The target was a bacterial tRNA-specific adenosine deaminase.

Target sequence: MFPGASSTKSRGSPGLPTIFRGNRRRPSSGNRRNNRALKPGISSLSSDEHWMHAALRQAQQAEAGQEVPVGAVVVYQGQLVGQGCNRSITDIDPSAHAEVVAMRAAARFLNNYRLLDATLFVTLEPCVMCVGAMLHARIKRLVFGAYDPKTGAAGSMFDLITDSRHNHAVEVTGGVLEQECSHLLKDFFQERR

Starting minibinder sequence: MTPSQRFFQVIEELWAEYERMVDSGEASREDLIAMIRRINEMEEILGELEAIEAEERRRREGQ

Predicted structure:
């Protein structure tokens, strides 16, 4: 088990390669969105923030069901094709994390266990299990909200998902709606102690 | 409940119906695609409602 305070992750996340100016303006290097493109008169939410709000609604559903409040959605060709929230207690299934639930739903809709060109949005940095599932599913991009210093495998405890030794590369963006995602988790654990 | 929370409940009912359609195995592919399209149209509207409500909440919290 690693001692605490793991990596500082500003290692130029290779999963943040986009040419799109409207991607987030807060790159790890100071402001991921150096070329920030807030458009006057148009919603201040990027498409990443829009979909992270959808994931947050799923997290709130998990909270209402007395589950750890993590939510996820899968987007393919601009459409929401799968969603899920943490259901480990409800389903009596240790693998029923939000990411896995959402990817299963997307696979059923796409009729394919490979989720090529899909983006997964999740409110909490995924653990090792979920990163493995994402790699197996061949997702194109992972977007997450809050960092998880204890079990996160996309830059915190480990940087497993961007390891170049995998036979598939996943673009990674973290910190989207980070405060909102983290606040929900903190409130949940405080109220239950 | 806020207006967005009420609208979200309708969307969740559509997801539940979609899941029943998938589980039955009897719905056509076209029906499943149409349901996902309908859900996505409503998701766009919900996103706008939530943005409005979040801004209103920030103003109240700034008081």
């Amino acid at each position: 088990m690693f001692p605490g305070a793991s990596s500082t992750k500003s290692r130029g996340s290779p999963g943040l390669p986009t040419i799109f100016r409207g991607n987030r303006r807060r790159p790890s290097s100071g402001n991921r969105r150096n070329n920030r493109a807030l458009k006057p008169g148009i919603s201040s939410l990027s498409s990443d923030e829009h979909w992270m709000h959808a994931a947050l609604r799923q997290a709130q559903q998990a909270e209402a069901g007395q589950e750890v409040p993590v939510g996820a959605v899968v987007v393919y060709q601009g459409q929401l094709v799968g969603q899920g929230c943490n259901r480990s207690i409800t389903d009596i299934d240790p693998s029923a994390h939000a990411e896995v639930v959402a990817m299963r739903a997307a696979a059923r809709f796409l009729n394919n266990y490979r989720l090529l060109d899909a983006t997964l949005f999740v409110t909490l940095e995924p653990c090792v299990m979920c990163v493995g599932a994402m790699l197996h599913a061949r997702i194109k991009r992972l977007v997450f909200g809050a960092y998880d210093p204890k079990t996160g495998a996309a830059g915190s405890m480990f940087d497993l998902i961007t390891d170049s030794r995998h036979n598939h590369a996943v673009e990674v963006t973290g910190g989207v709606l980070e405060q909102e995602c983290s606040h929900l988790l903190k409130d949940f654990f405080q109220e239950r102690r | 409940m806020t207006p967005s929370q009420r609208f979200f409940q309708v969307i969740e009912e559509l997801w539940a119906e979609y899941e029943r359609m998938v589980d039955s195995g009897e719905a056509s592919r076209e029906d499943l695609i149409a349901m996902i399209r309908r859900i996505n149209e409503m998701e766009e509207i919900l996103g706008e409602l939530e943005a409005i409500e979040a801004e209103e909440r920030r103003r109240r919290e700034g008081q």

All structures and binding effects reported here were predicted by computation, and none was measured.

The first step, Phe8Tyr, altered a residue of the binder's first helix that lay against the target's Arg57 and Gln61. In silico, the variant's affinity declined relative to the parent, the best design so far. No reliable pose was obtained, but the added hydroxyl may have been hard to accommodate against these side chains.

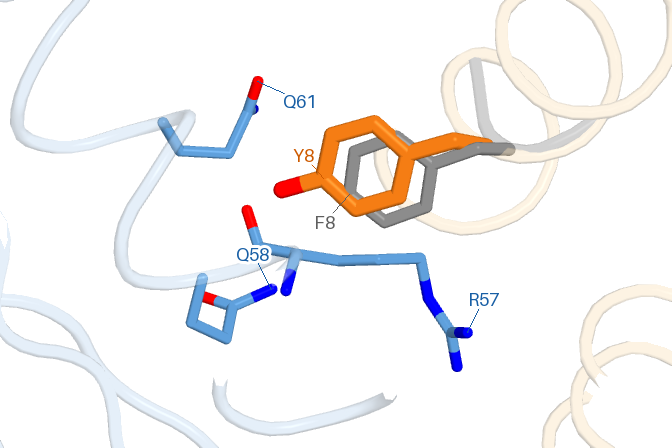
Phe8Tyr overlaid on the parent's pose near target Arg57, Gln58 and Gln61, with the old side chain gray, the new one orange and target residues blue. Each close-up shows one of several predicted models, with close polar atoms joined by dashes; some don't hold up in repeat predictions, and the text doesn't count them.

Leu32Phe enlarged a second-helix residue that only grazed the target's Phe109. The substitution appeared to impair modeled binding severely. The complex could not be placed with confidence; possibly the rigid ring disturbed the binder's own packing.

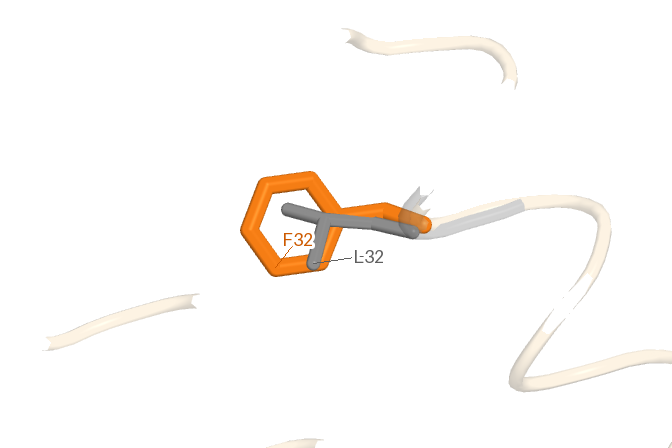
Leu32Phe overlaid on the parent's pose, with no target residue near enough to be drawn.

Gln9Leu changed a first-helix position that had no persistent contact with the target. Predicted binding was preserved, and the parent was retained. Leucine made no lasting contact either, which probably explained the indifference.

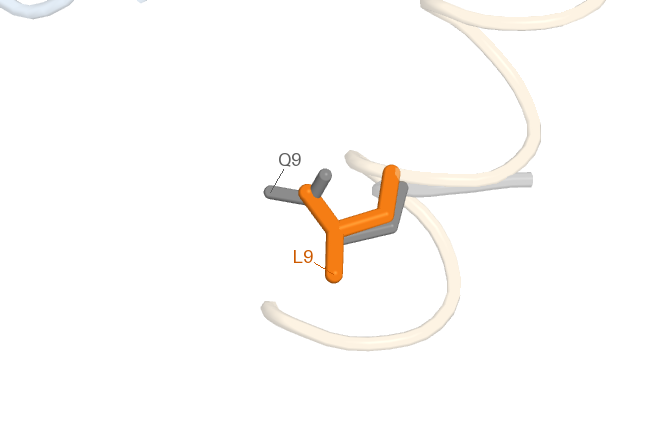
Gln9Leu with the parent overlaid on the new pose and no target residue within drawing range.

Leu32Lys+Ala51Asp put charges on the second helix, at the leucine bordering target Phe109 and at an alanine without stable target contacts. Computed affinity fell far below the parent's, and the pose was uncertain. Neither substitution could be blamed alone, although both replacements tried at position 32 were compatible with a need for leucine's size and nonpolar character.

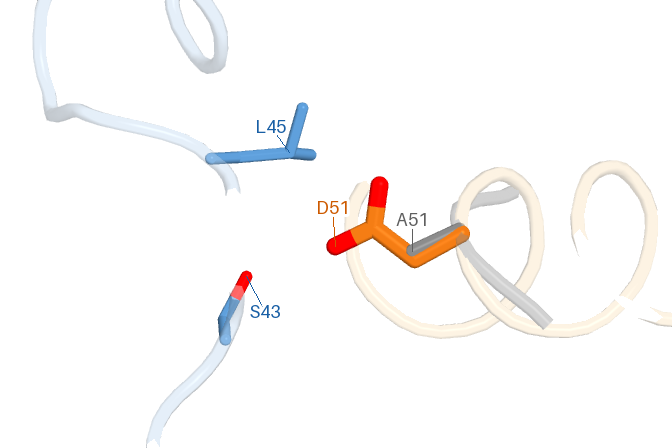
Ala51Asp overlaid on the parent's pose near target Ser43 and Leu45.

Trp15Thr replaced a first-helix residue that covered the target strand at Leu80, Gly82 and Gln83 and hydrogen-bonded to Gln83. In the model, this greatly weakened binding and left no dependable pose. Glycine leaves a strand's surface exposed to a broad ring, and threonine was presumably too small to cover it.

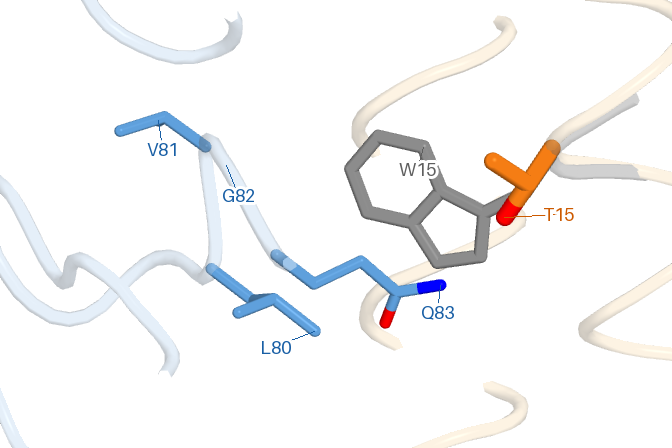
Trp15Thr overlaid on the parent's pose beside target Leu80, Val81, Gly82 and Gln83.

Phe8Leu+Leu46Gly changed two residues, one on each helix, that rested on target Arg57; Phe8 also reached Gln61. Predicted binding was sharply diminished, with no convincing arrangement of the complex. Less nonpolar cover for the arginine and glycine's tendency to loosen helices were both plausible causes.

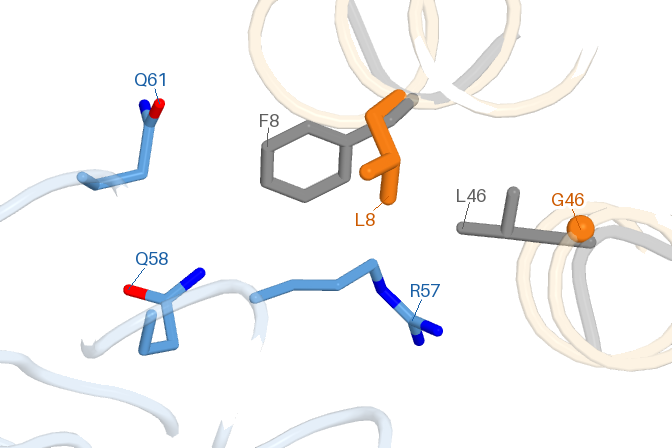
Phe8Leu+Leu46Gly overlaid on the parent's pose near target Arg57, Gln58 and Gln61.

Ile36Leu moved the branch point of a second-helix side chain in contact with target Phe109. The variant's computed affinity was lower than the parent's. Its pose was unresolved, but since the two residues are isomers, shape probably mattered more than hydrophobicity.

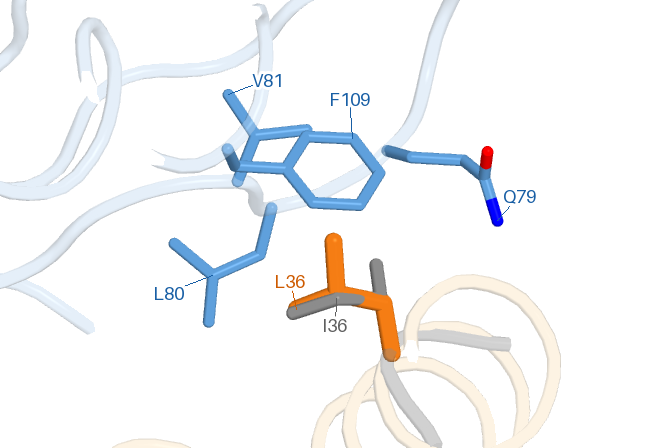
Ile36Leu overlaid on the parent's pose among target Gln79, Leu80, Val81 and Phe109.

Glu12Gln removed the charge from a first-helix residue that hydrogen-bonded to the target's Gln58 and Gln83. The substitution appeared to enhance modeled binding greatly, and the variant became the parent. Gln12 kept only the bond to Gln58, so added contacts did not explain the gain. A neutral amide, which can both donate and accept hydrogen bonds, may have been less costly to bury between glutamines than a carboxylate.

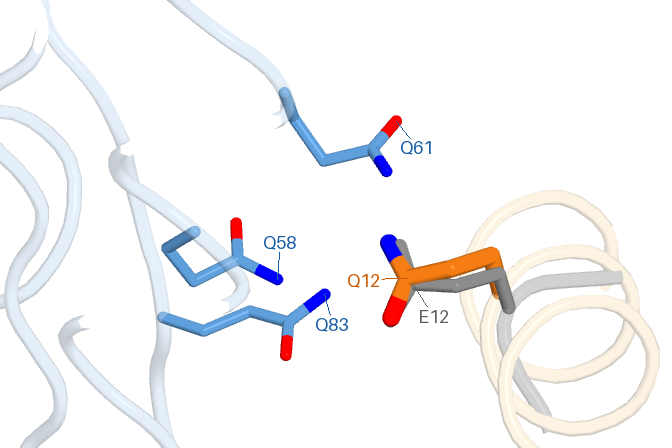
Glu12Gln with the earlier binder overlaid on the new pose, beside target Gln58, Gln61 and Gln83.

Ile36Leu was then applied to this parent, in which Ile36 touched target Phe20 as well as Phe109. Predicted binding was diminished. Leu36 retained Phe109 but not Phe20, while the binder's Trp15 lost its contact with Leu80 and its hydrogen bond to Gln83. Leucine seemed to give up contacts without supplying any in return.

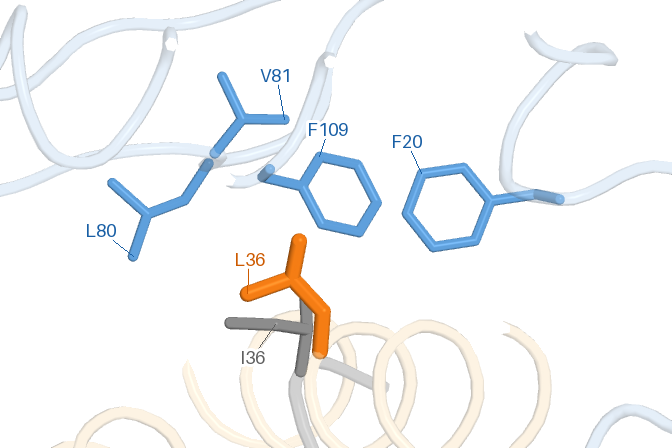
Ile36Leu among target Phe20, Leu80, Val81 and Phe109.

Tyr18Phe removed the hydroxyl from a first-helix ring lying against target Phe109. In silico, affinity dropped steeply relative to the parent. Phe18 still met Phe109, so the contacts left the loss unexplained.

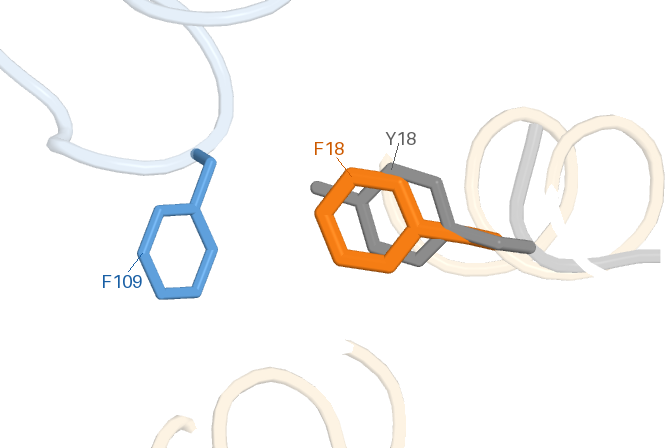
Tyr18Phe next to target Phe109.

Gln12His+Leu46Glu replaced the binder's hydrogen-bond partner for target Gln58 and the leucine lying along target Arg57. The pair appeared to impair modeled binding severely, and no trustworthy pose emerged. Histidine may have lacked glutamine's reach, or glutamate may have been a poor replacement for a nonpolar contact despite the nearby positive charge; the two effects were not separated.

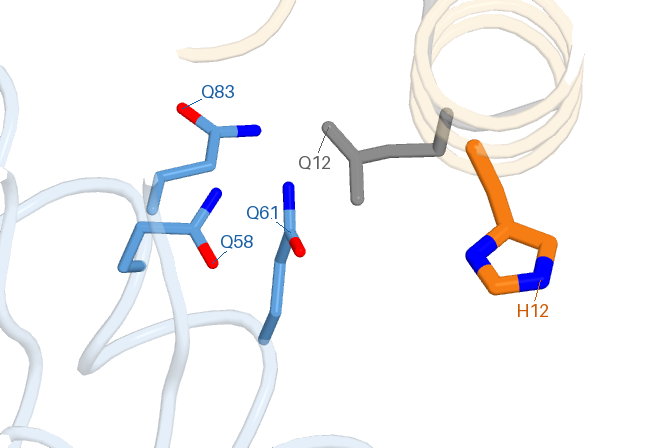
Gln12His beside target Gln58, Gln61 and Gln83.

Ile36Met placed an unbranched side chain at the position contacting target Phe20 and Phe109. Predicted binding was enhanced, and the substitution was carried forward. Met36 kept Phe109 and exchanged Phe20 for Val81. Elsewhere, the binder's Trp15 gained Ala105 while losing Leu80 and the hydrogen bond to Gln83, and its Glu43 also left Leu80. Because leucine had caused the same losses at Trp15, methionine's advantage probably lay in the new contacts, with its flexible chain reaching a strand residue that neither branched isomer had engaged.

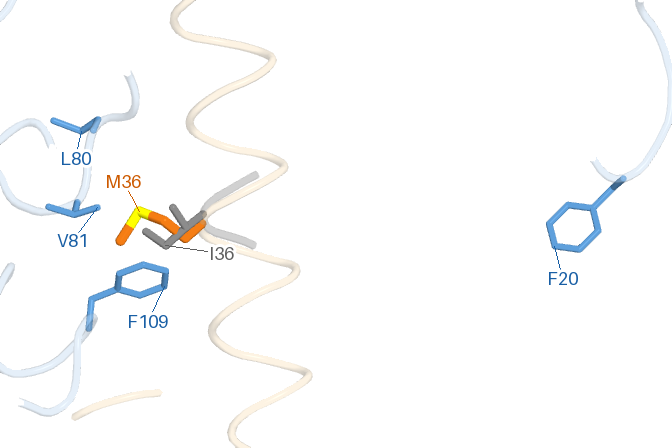
Ile36Met among target Phe20, Leu80, Val81 and Phe109.

Glu44Arg+Gly47Ala altered two second-helix residues: a glutamate with no consistent target contact and a glycine that skimmed target His50. Computed affinity improved over the parent, and both substitutions were adopted. Arg44 brushed Gln79, Ala47 remained marginally in touch with His50, and the binder's Glu43 gained a hydrogen bond to His50. Alanine may have steadied the helix around Glu43, but the charge reversal could equally have contributed.

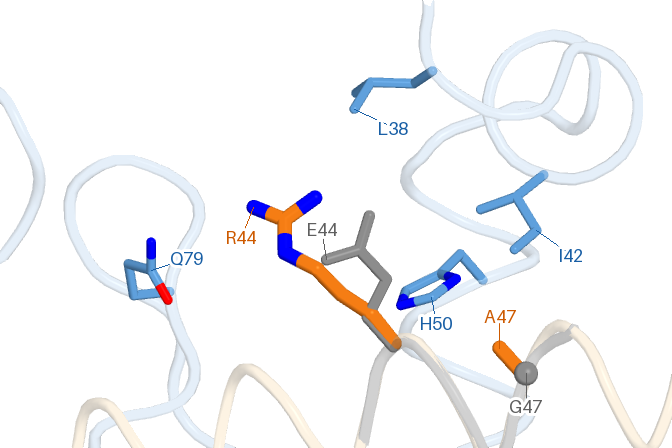
Glu44Arg+Gly47Ala with the earlier binder overlaid on the new pose, near target Leu38, Ile42, His50 and Gln79.

Asn40Leu+Ala47Ser changed the alanine beside target His50 and a second-helix asparagine that contacted target Gln79 and Leu80 and hydrogen-bonded to the Leu80 backbone. Together they appeared to weaken modeled binding greatly, leaving the pose undetermined. Leucine's side chain cannot hydrogen-bond to a strand edge, which offered a likely cause, though serine's lower helix propensity could not be excluded.

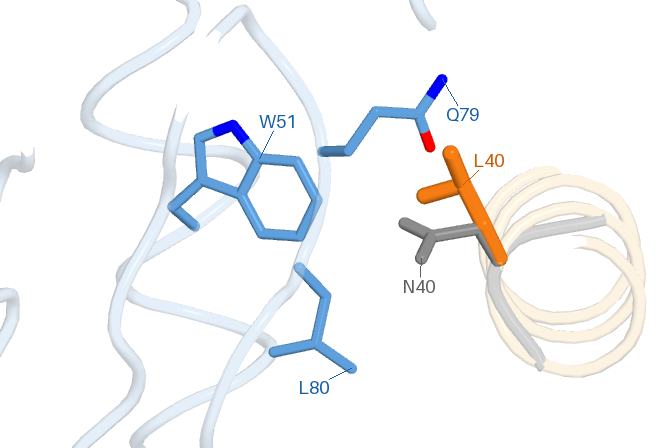
Asn40Leu overlaid on the parent's pose near target Trp51, Gln79 and Leu80.

Asp23Gln+Leu46Tyr replaced a first-helix aspartate that formed a salt bridge with target Arg108, along with the leucine on target Arg57. Predicted binding was strongly diminished. Gln23 had no stable partner, whereas Tyr46 both lay against Arg57 and hydrogen-bonded to it. The binder shifted: its Trp15 regained Leu80 and the Gln83 hydrogen bond but lost Ala105, and its Glu43 returned to Leu80 at the expense of His50 and Trp51. The missing salt bridge or the bulkier ring might have driven this movement, which the new hydrogen bond evidently did not offset.

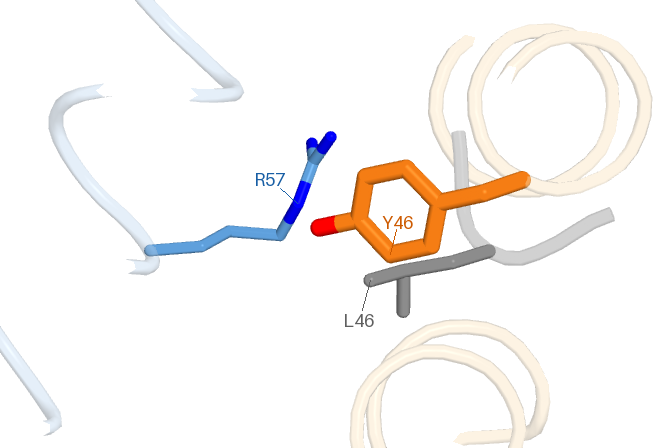
Leu46Tyr beside target Arg57.

Arg29Ala+Ile33Val shortened two second-helix residues that held target Phe109, the arginine by a hydrogen bond to its backbone and the isoleucine by nonpolar contact. In silico, affinity fell far below the parent's. Ala29 no longer engaged the target, Val33 only grazed Phe109, and the pose moved. A looser hold on Phe109 was the likely reason, with each substitution's share unknown.

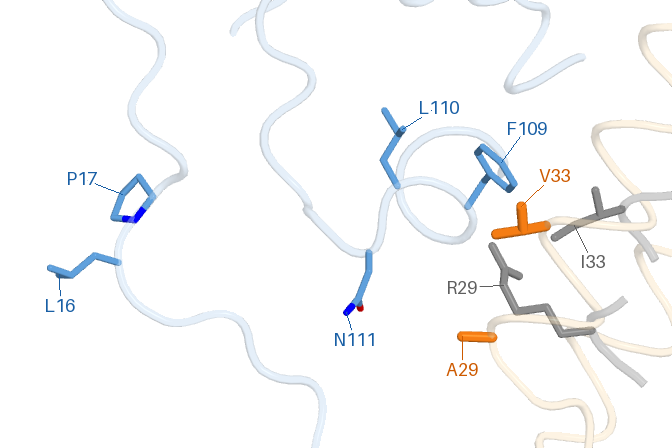
Arg29Ala+Ile33Val near target Leu16, Pro17, Phe109, Leu110 and Asn111.

Tyr18Phe was applied to the current parent, where the tyrosine still rested on target Phe109. It appeared to impair modeled binding severely, this time without a credible pose. The result in two backgrounds suggested a role for the hydroxyl, perhaps within the binder or toward solvent, although no target partner for it was identified.

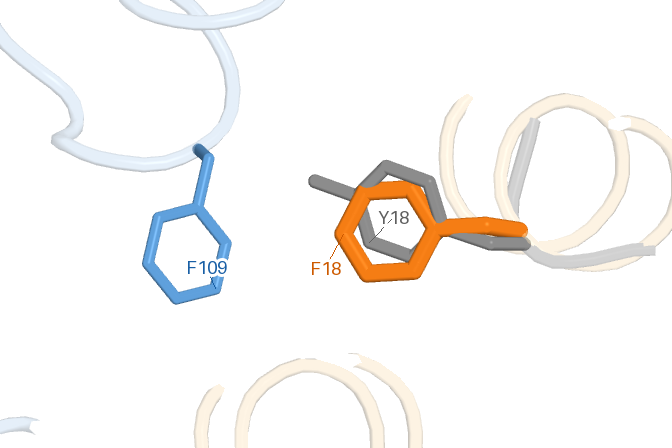
Tyr18Phe overlaid on the parent's pose next to target Phe109.

The best design overall was Glu12Gln+Ile36Met+Glu44Arg+Gly47Ala, which was predicted to bind far better than the starting design. Its interface was modeled with confidence, and in that model Gln12 hydrogen-bonded to both target Gln58 and Gln83.

Final sequence: MTPSQRFFQVIQELWAEYERMVDSGEASREDLIAMMRRINEMERILAELEAIEAEERRRREGQ

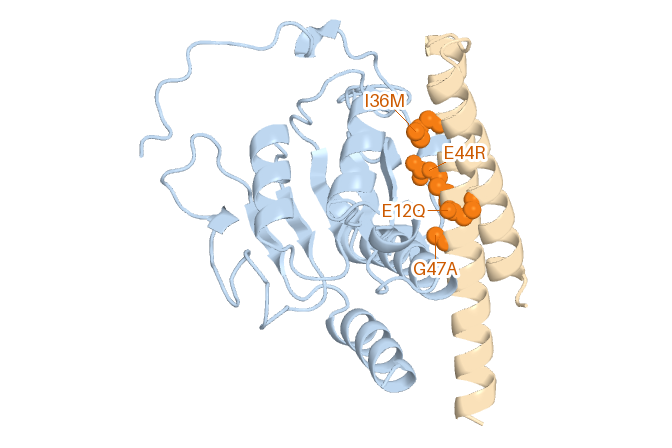
The whole final complex, with the target pale blue, the binder pale orange and side chains that differ from the start as orange spheres.

Taken together, the predictions favored a binder that enclosed target Phe109 with Tyr18, Ile33 and a flexible Met36 that also reached Val81, while Arg29 bonded to the Phe109 backbone. Along the target strand, they favored the broad ring of Trp15 over Gly82, Gln83 and neighboring Ala105, a neutral amide at binder position 12 facing Gln58 and Gln83, and Asn40 at the Leu80 backbone. Target Arg57 was best served by nonpolar Phe8 and Leu46 together with acidic Glu43 and Glu50, and target Arg108 by acidic Asp23. Arg44 and Ala47 were favored as a pair, and the case for Asp23, Arg29, Ile33, Asn40 and Leu46 likewise rested on contacts and paired substitutions.

The predictions argued against shrinking Trp15, adding a hydroxyl to Phe8, removing that of Tyr18, or placing phenylalanine at position 32 or leucine at 36. Variants that gave up the binder's backbone hydrogen bonds to the target or its salt bridge to Arg108 also fared poorly. Even conservative substitutions were often disfavored at this interface, whereas position 9, outside it, tolerated a change from polar to nonpolar.